# Reading a nanobody interface with HPr, swap by swap

The target is an HPr family phosphocarrier protein from the bacterial candidate phyla, possibly a single domain of it, and the binder is a 117-residue nanobody.

Target sequence: MKQRTFTIQNKLGIHMKPAGLLVREAGKYKSKISVYKDNMEHRKVNAKSLIGVLTLAAGKGSTVTVLADGEDEEQALNGLEDLIVRRKFDEE

Starting nanobody: QVQLQESGGGLVEAGGSLRLSCLGSGLFSSFNAVGWFRQAPGKEREFVASIRSSSDITNYADSVKGRFTISRDNAKNTVYLQMSSLKPEDTAVYYCAGFRGYRLLVWGQGTQVTVSS

Co-folded model of the target and the binder:
Amino acid sequence: MKQRTFTIQNKLGIHMKPAGLLVREAGKYKSKISVYKDNMEHRKVNAKSLIGVLTLAAGKGSTVTVLADGEDEEQALNGLEDLIVRRKFDEE
Amino acid sequence: QVQLQESGGGLVEAGGSLRLSCLGSGLFSSFNAVGWFRQAPGKEREFVASIRSSSDITNYADSVKGRFTISRDNAKNTVYLQMSSLKPEDTAVYYCAGFRGYRLLVWGQGTQVTVSS
Repeated sequence: MKQRTFTIQNKLGIHMKPAGLLVREAGKYKSKISVYKDNMEHRKVNAKSLIGVLTLAAGKGSTVTVLADGEDEEQALNGLEDLIVRRKFDEE
Repeated sequence: QVQLQESGGGLVEAGGSLRLSCLGSGLFSSFNAVGWFRQAPGKEREFVASIRSSSDITNYADSVKGRFTISRDNAKNTVYLQMSSLKPEDTAVYYCAGFRGYRLLVWGQGTQVTVSS
């Protein structure tokens, strides 16, 4: 199992469409993927569940920690980092 | 307490059109955004479209861009989803949901859309 922490940089945060993008990206990988906001590890959610991801309420400046456990865990973290950090959910 | 009620679902042939409605008492006084979502049997619920109350900013899932249009009528406390060029893959229960910012507050009960080939 591996994890990485990212800062949310897009202006509107993880609203409805970014949540959909996150879930679709996470679904590309066989690994079990979880995510939590800031220091709220006890409220981690399944990154492949749209309803779960929407409950994060992660705005700009929040941190999200992604945990991946499986044979493609590194690729999963790389793909989610690309979406969250480099692409900023395809938003400004 | 505000409740959301979807309507307008039904059976339609592929290539057809259908308009869904999401009615809520005081819809935009309680929410600043409304989204449409859908869930096919055995699948996770997915994002379809959203509209923000103050600026009419809309967003769409890539799978529906150019075919679906979200709109609102504040006088009627209603958000619409106009669906065109429907495909069998659009078959699902459609839900509306109310948000304040990125915080989900309430789901509707859902309306079934079935697209026959």

Residues are numbered sequentially along each chain, not by an antibody scheme. All structures and effects on binding described here came from a prediction model, not from laboratory experiments.

The target site included Met16, Lys17, Leu50, Ile51 and Leu54 in helices, flanked by loops carrying Leu12 to His15 and Ala57 to Gly59. The nanobody's framework supplied much of the starting interface: Phe37 lay against the target's Met16, Leu50 and Leu54, Phe47 against Met16 and Lys17, and Arg45 against Ile51. Framework Glu46 formed a salt bridge with the target's Arg24, while the target's Lys17 hydrogen-bonded to the backbone of Tyr60 and sat near the like charge of Lys65.

Each candidate was made from, and compared with, the best design so far, called the incumbent.

## 1. N59Y

The nanobody's Asn59, in CDR2, rested against the target's Lys17. Replacing it with tyrosine reduced predicted binding. The model could not place this candidate with confidence, so its contacts were unknown. A long, rigid ring may have been hard to accommodate beside the lysine.

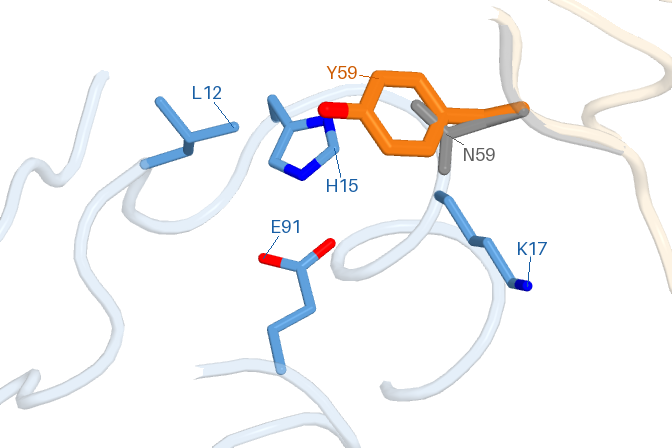
N59Y laid onto the earlier design's pose, with the old side chain in gray, the new one in orange and the target's Leu12, His15, Lys17 and Glu91 in blue. Only one of the repeated predictions is pictured each time, with dashes for its possible hydrogen bonds; the discussion ignores those that don't recur across predictions.

## 2. A33K

Ala33, in CDR1, only grazed the target's Met16. With lysine there, predicted affinity was far lower, and no reliable binding arrangement emerged. Lysine is both long and charged, and it probably suited neither the available space nor the nonpolar methionine.

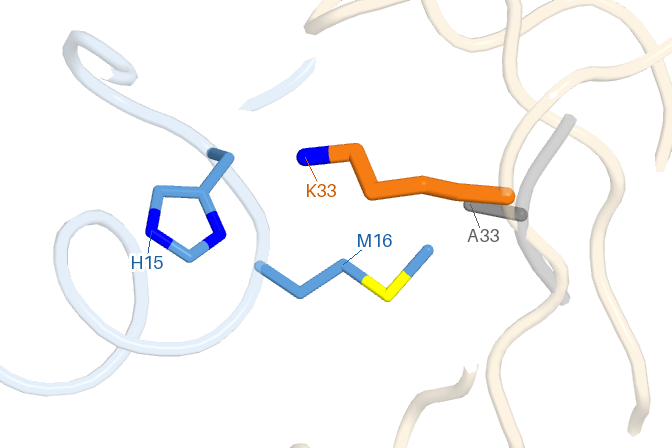
A33K beside the target's His15 and Met16.

## 3. G35W

This swap put tryptophan in place of CDR1's Gly35, which made marginal contact with the target's Met16. The candidate underperformed badly in silico, and its placement was uncertain. The largest side chain may have occupied room that the methionine needed.

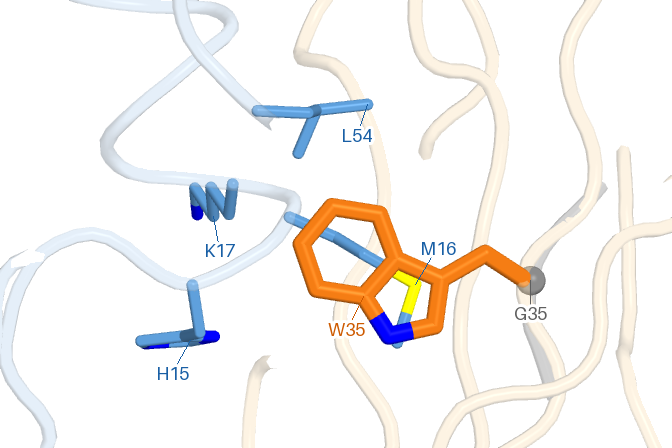
G35W laid onto the earlier design's pose, with the target's His15, Met16, Lys17 and Leu54.

## 4. F99I

Phe99, in CDR3, leaned on the target's Met16 and Leu54. Changing it to isoleucine was predicted to weaken binding greatly, and the model settled on no dependable complex. Isoleucine is also hydrophobic, so the result suggested that the reach and flat face of the ring mattered as well.

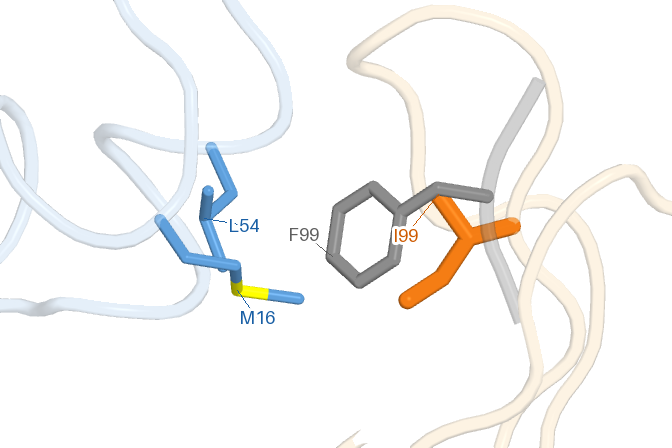
F99I near the target's Met16 and Leu54.

## 5. G35S

The nanobody's Gly35, at the fringe of the target's Met16, became serine. Predicted affinity decreased sharply, with no trustworthy pose to inspect. Since a small side chain failed as tryptophan had, the position may have had no spare room, or may have depended on glycine's backbone freedom.

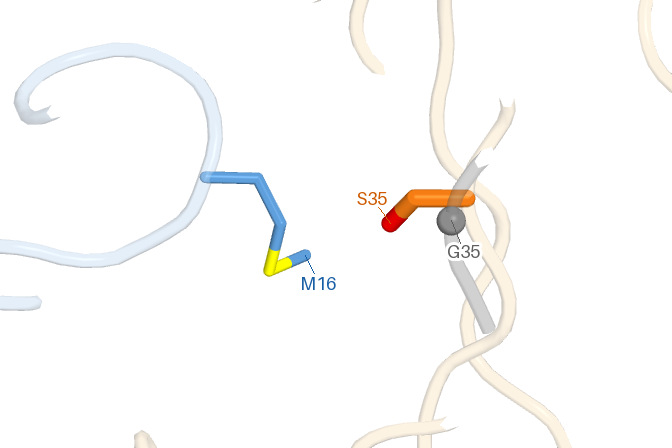
G35S with the target's Met16.

## 6. S50T

Ser50, in CDR2, sat against the target's Met16 and was swapped for threonine. Predicted binding was greatly reduced, and the docking became unreliable. Threonine keeps the hydroxyl and adds just a methyl group, which pointed to a tight fit around the methionine.

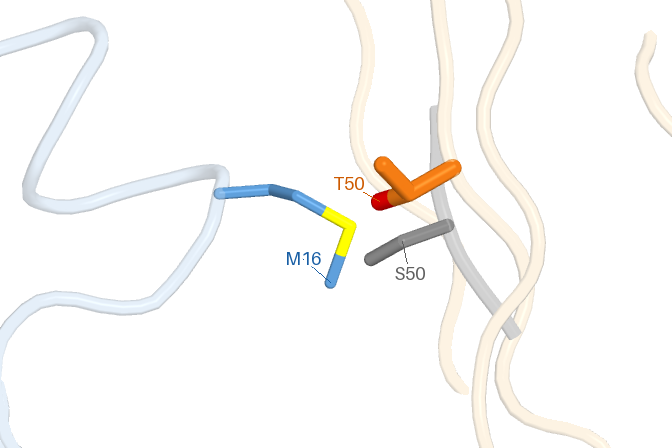
S50T next to the target's Met16.

## 7. G35L

Leucine was tried at the nanobody's Gly35, which just brushed the target's Met16. Predicted affinity was much lower, and the model was unsure how the proteins met. Aromatic, small polar and aliphatic replacements had now all failed, so glycine's lack of a side chain was probably its value.

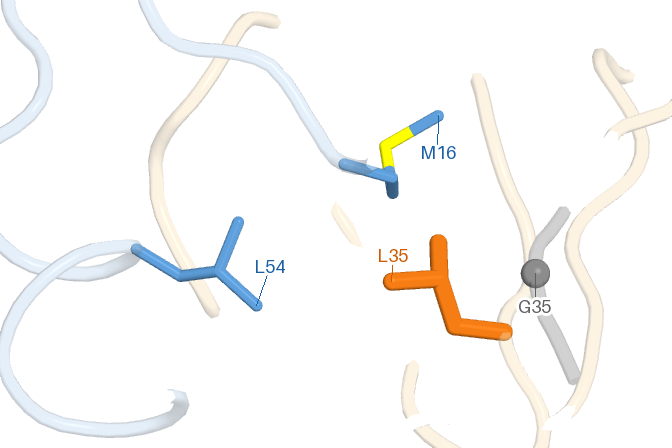
G35L alongside the target's Met16 and Leu54.

## 8. R100P

Arg100, in CDR3, had no lasting contact with the target and was changed to proline. This candidate underperformed the incumbent in silico and gave no credible pose. Contacts did not explain the loss, though proline restricts the backbone and could have shifted the nanobody's adjacent Phe99.

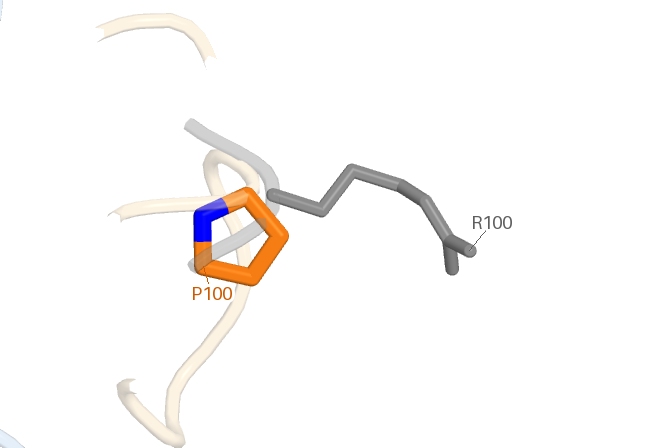
R100P, with no target residue close enough to be drawn.

## 9. Y102I

Tyr102, in CDR3, lay across the target's His15, Ala57, Ala58 and Gly59. Swapping it for isoleucine improved predicted binding, and Y102I was carried forward in the new incumbent.

Ile102 kept the contacts with His15, Ala57 and Ala58 but no longer reached Gly59. Elsewhere, the nanobody's Arg45 gained contact with the target's Leu50. A compact, branched side chain may have nestled between the target's loops more easily than a ring, letting the nanobody settle a little differently.

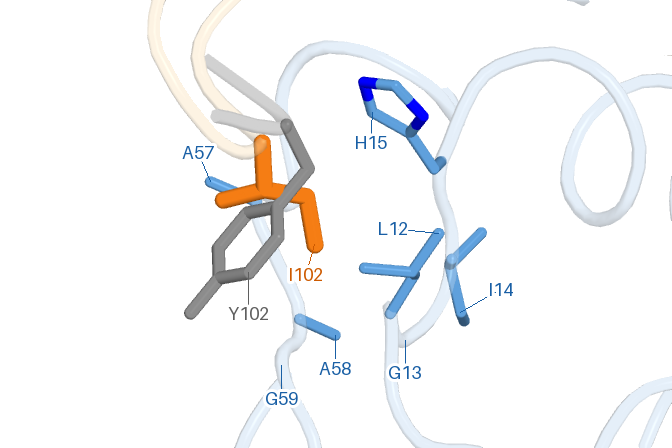
Y102I among the target's Leu12 to His15 and Ala57 to Gly59.

## 10. R103K

Arg103, in CDR3, did not consistently touch the target, and the swap to lysine preserved its charge. Predicted affinity decreased steeply. Lys103 also made no persistent contact, so the interface offered no explanation. Arginine's guanidinium group might have helped hold the loop in shape.

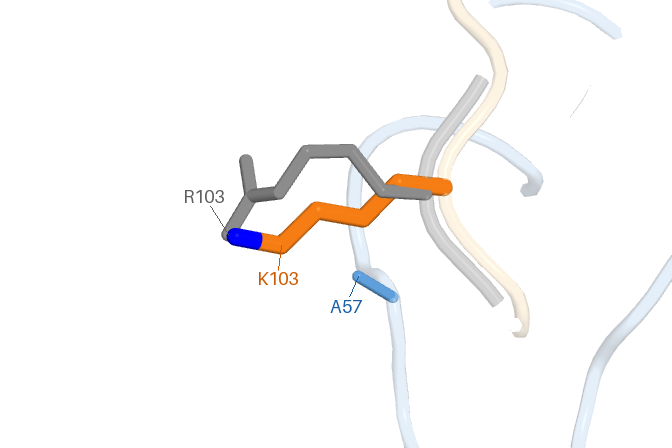
R103K near the target's Ala57.

## 11. R52D

Arg52, in CDR2, touched the target's Leu12 and was replaced by aspartate. The swap was predicted to weaken binding severely, and the complex could not be modelled with confidence. Arginine can lay its long carbon chain against a leucine, whereas aspartate was probably too short and polar to do so.

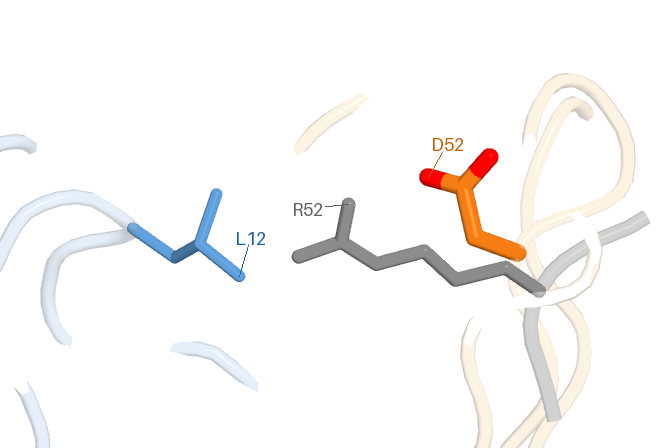
R52D beside the target's Leu12.

## 12. F99H

Histidine took the place of the nanobody's Phe99, which covered the target's Met16 and Leu54. The candidate underperformed by a wide margin in silico, leaving its orientation in doubt. Histidine is aromatic but smaller and more polar. Together with the isoleucine result, this suggested a need for a ring that was also hydrophobic.

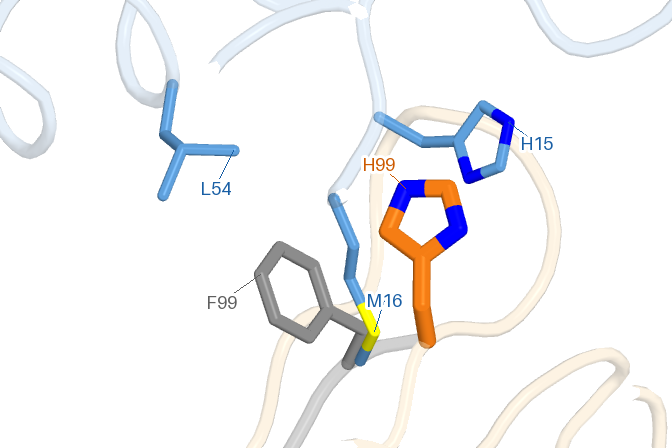
F99H with the target's His15, Met16 and Leu54.

## 13. R52Y

The nanobody's Arg52, in contact with the target's Leu12, was changed to tyrosine. Predicted affinity increased, and the incumbent now carried R52Y/Y102I.

Tyr52 retained the Leu12 contact and also lay against the target's His15, with which it formed a hydrogen bond. The contact between the nanobody's Arg45 and the target's Leu50 disappeared. Tyrosine probably suited this spot because it offered both a broad ring for packing and a polar group for the histidine.

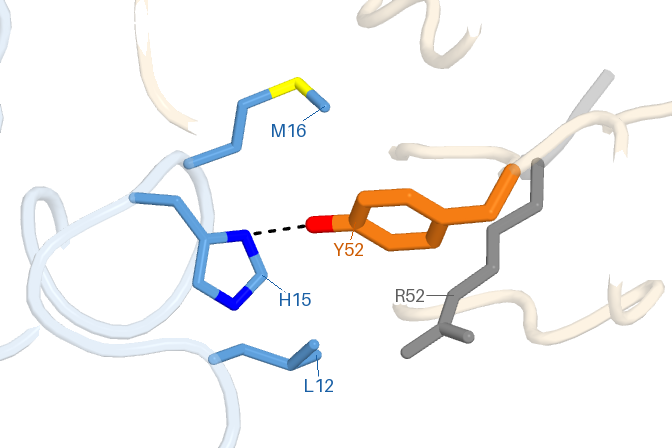
R52Y near the target's Leu12, His15 and Met16.

## 14. Y52S

The nanobody's Tyr52, which touched the target's Leu12 and hydrogen-bonded to His15, was shortened to serine. Predicted affinity was far lower. Ser52 had no stable hold on the target, and framework Trp107 lost a contact with the target's Leu54. A hydroxyl alone was apparently not enough: like aspartate, serine lacked the reach of arginine or tyrosine.

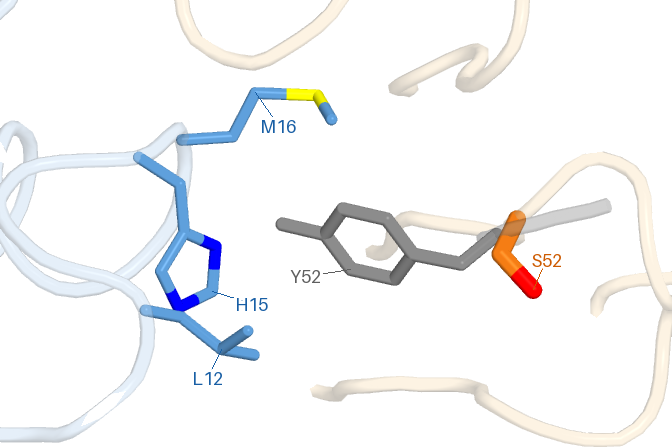
Y52S with the target's Leu12, His15 and Met16.

## 15. F99N

Asparagine replaced the nanobody's Phe99, the ring against the target's Met16 and Leu54. Predicted binding was heavily reduced, and no convincing complex formed in the model. A small polar amide would cover these nonpolar residues poorly, consistent with the other swaps here.

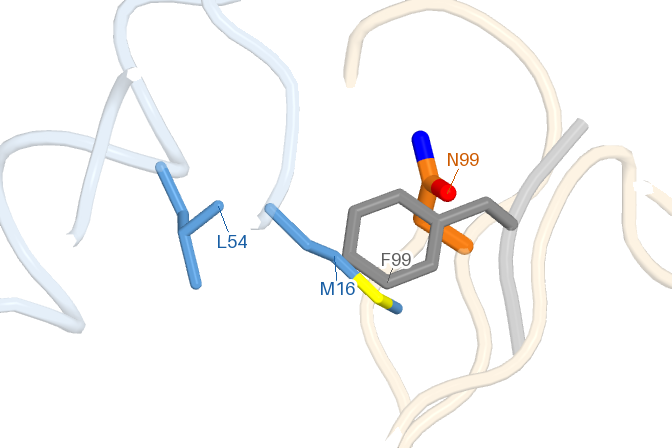
F99N beside the target's Met16 and Leu54.

## 16. I102R

In the incumbent, Ile102 contacted the target's Gly13, Ile14, His15, Ala57 and Ala58. With arginine in its place, predicted binding was essentially unchanged, and isoleucine was retained. Arg102 touched the target's His15, Ala57 and Gly59. Its flexible chain may have supplied comparable packing while keeping the charge exposed to solvent.

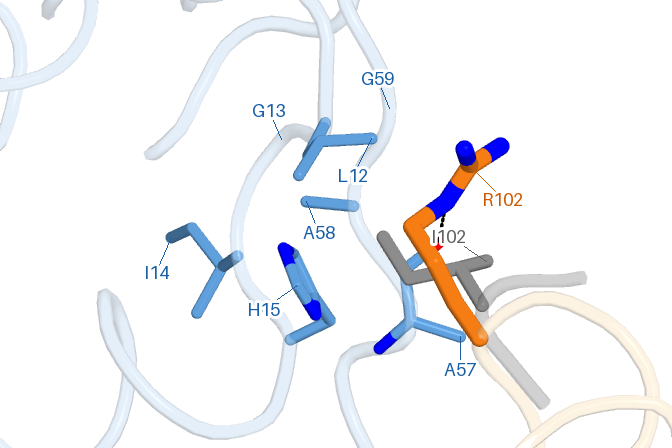
I102R amid the target's Leu12 to His15 and Ala57 to Gly59.

## 17. S50L

The nanobody's Ser50, adjoining the target's Met16, was exchanged for leucine. Predicted affinity decreased drastically, and the model found no secure placement. Leucine is normally a good partner for methionine, but here, as with threonine, the extra volume probably did not fit.

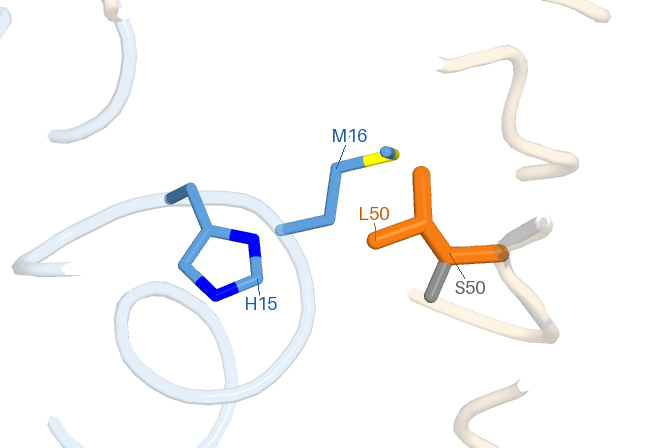
S50L laid onto the earlier design's pose, with the target's His15 and Met16.

## 18. N59I

Isoleucine was substituted for the nanobody's Asn59, next to the target's Lys17. Predicted affinity stayed about level, so the incumbent kept asparagine.

Ile59 still touched Lys17. The nanobody's Asp62 gained a salt bridge to that lysine, and its Arg45 regained the target's Leu50, yet these additions brought no net benefit. Given the earlier tyrosine result, size seemed to matter more than polarity here.

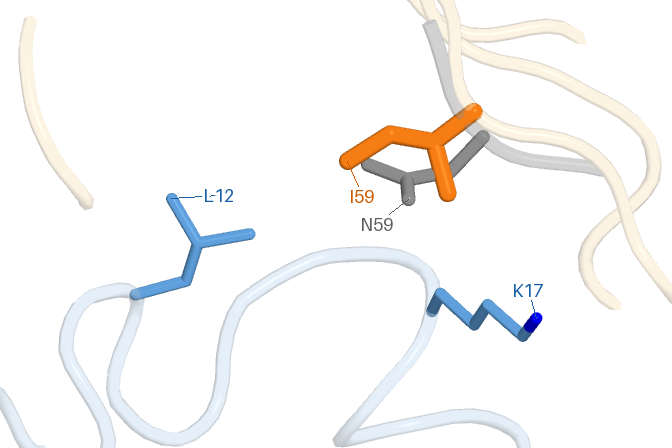
N59I near the target's Leu12 and Lys17.

## 19. I102F

The nanobody's Ile102, lodged against the target's Gly13 to His15, Ala57 and Ala58, became phenylalanine. This was predicted to weaken binding substantially.

Phe102 touched the target's Leu12, Ala57 and Gly59 but not His15, and the nanobody's Arg45 lost the target's Ile51. Both rings tried here fared worse than isoleucine, while arginine matched it, suggesting that a rigid ring fitted poorly between these loops.

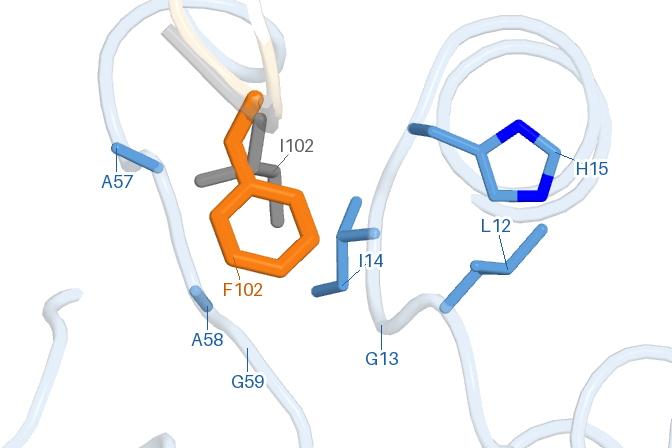
I102F among the target's Leu12 to His15 and Ala57 to Gly59.

## The best design

The best design was R52Y/Y102I. It far outperformed the starting nanobody in silico, although confidence in its predicted interface was only moderate.

Final nanobody: QVQLQESGGGLVEAGGSLRLSCLGSGLFSSFNAVGWFRQAPGKEREFVASIYSSSDITNYADSVKGRFTISRDNAKNTVYLQMSSLKPEDTAVYYCAGFRGIRLLVWGQGTQVTVSS

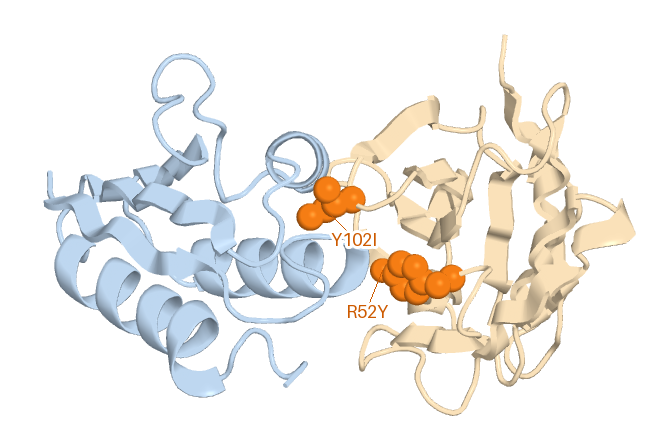
The whole final complex, with the target in pale blue, the nanobody in pale orange and the R52Y/Y102I side chains as orange spheres.

## What this target wants from a binder

The predictions favored a close, hydrophobic fit around the target's Met16 and Leu54. The nanobody's Phe99 met both, and isoleucine, histidine and asparagine were all poor substitutes. Framework Phe37, Arg45, Phe47 and Trp107 covered the helical surface too, although none was varied. Near the methionine, the predictions favored keeping the nanobody's Ala33, Gly35 and Ser50 small, since every enlargement tried was costly.

The gains came at the target's loops. Nanobody position 52 did best with tyrosine, reaching the target's Leu12 and hydrogen-bonding to His15, and poorly with short polar residues. Position 102 favored isoleucine, or equally arginine, over aromatic rings.

Beside the target's Lys17, nanobody position 59 accepted asparagine or isoleucine, with tyrosine best avoided. The predictions also favored leaving the nanobody's Arg100 and Arg103 in place: neither had a lasting contact with the target, yet the swap tried at each lowered predicted affinity.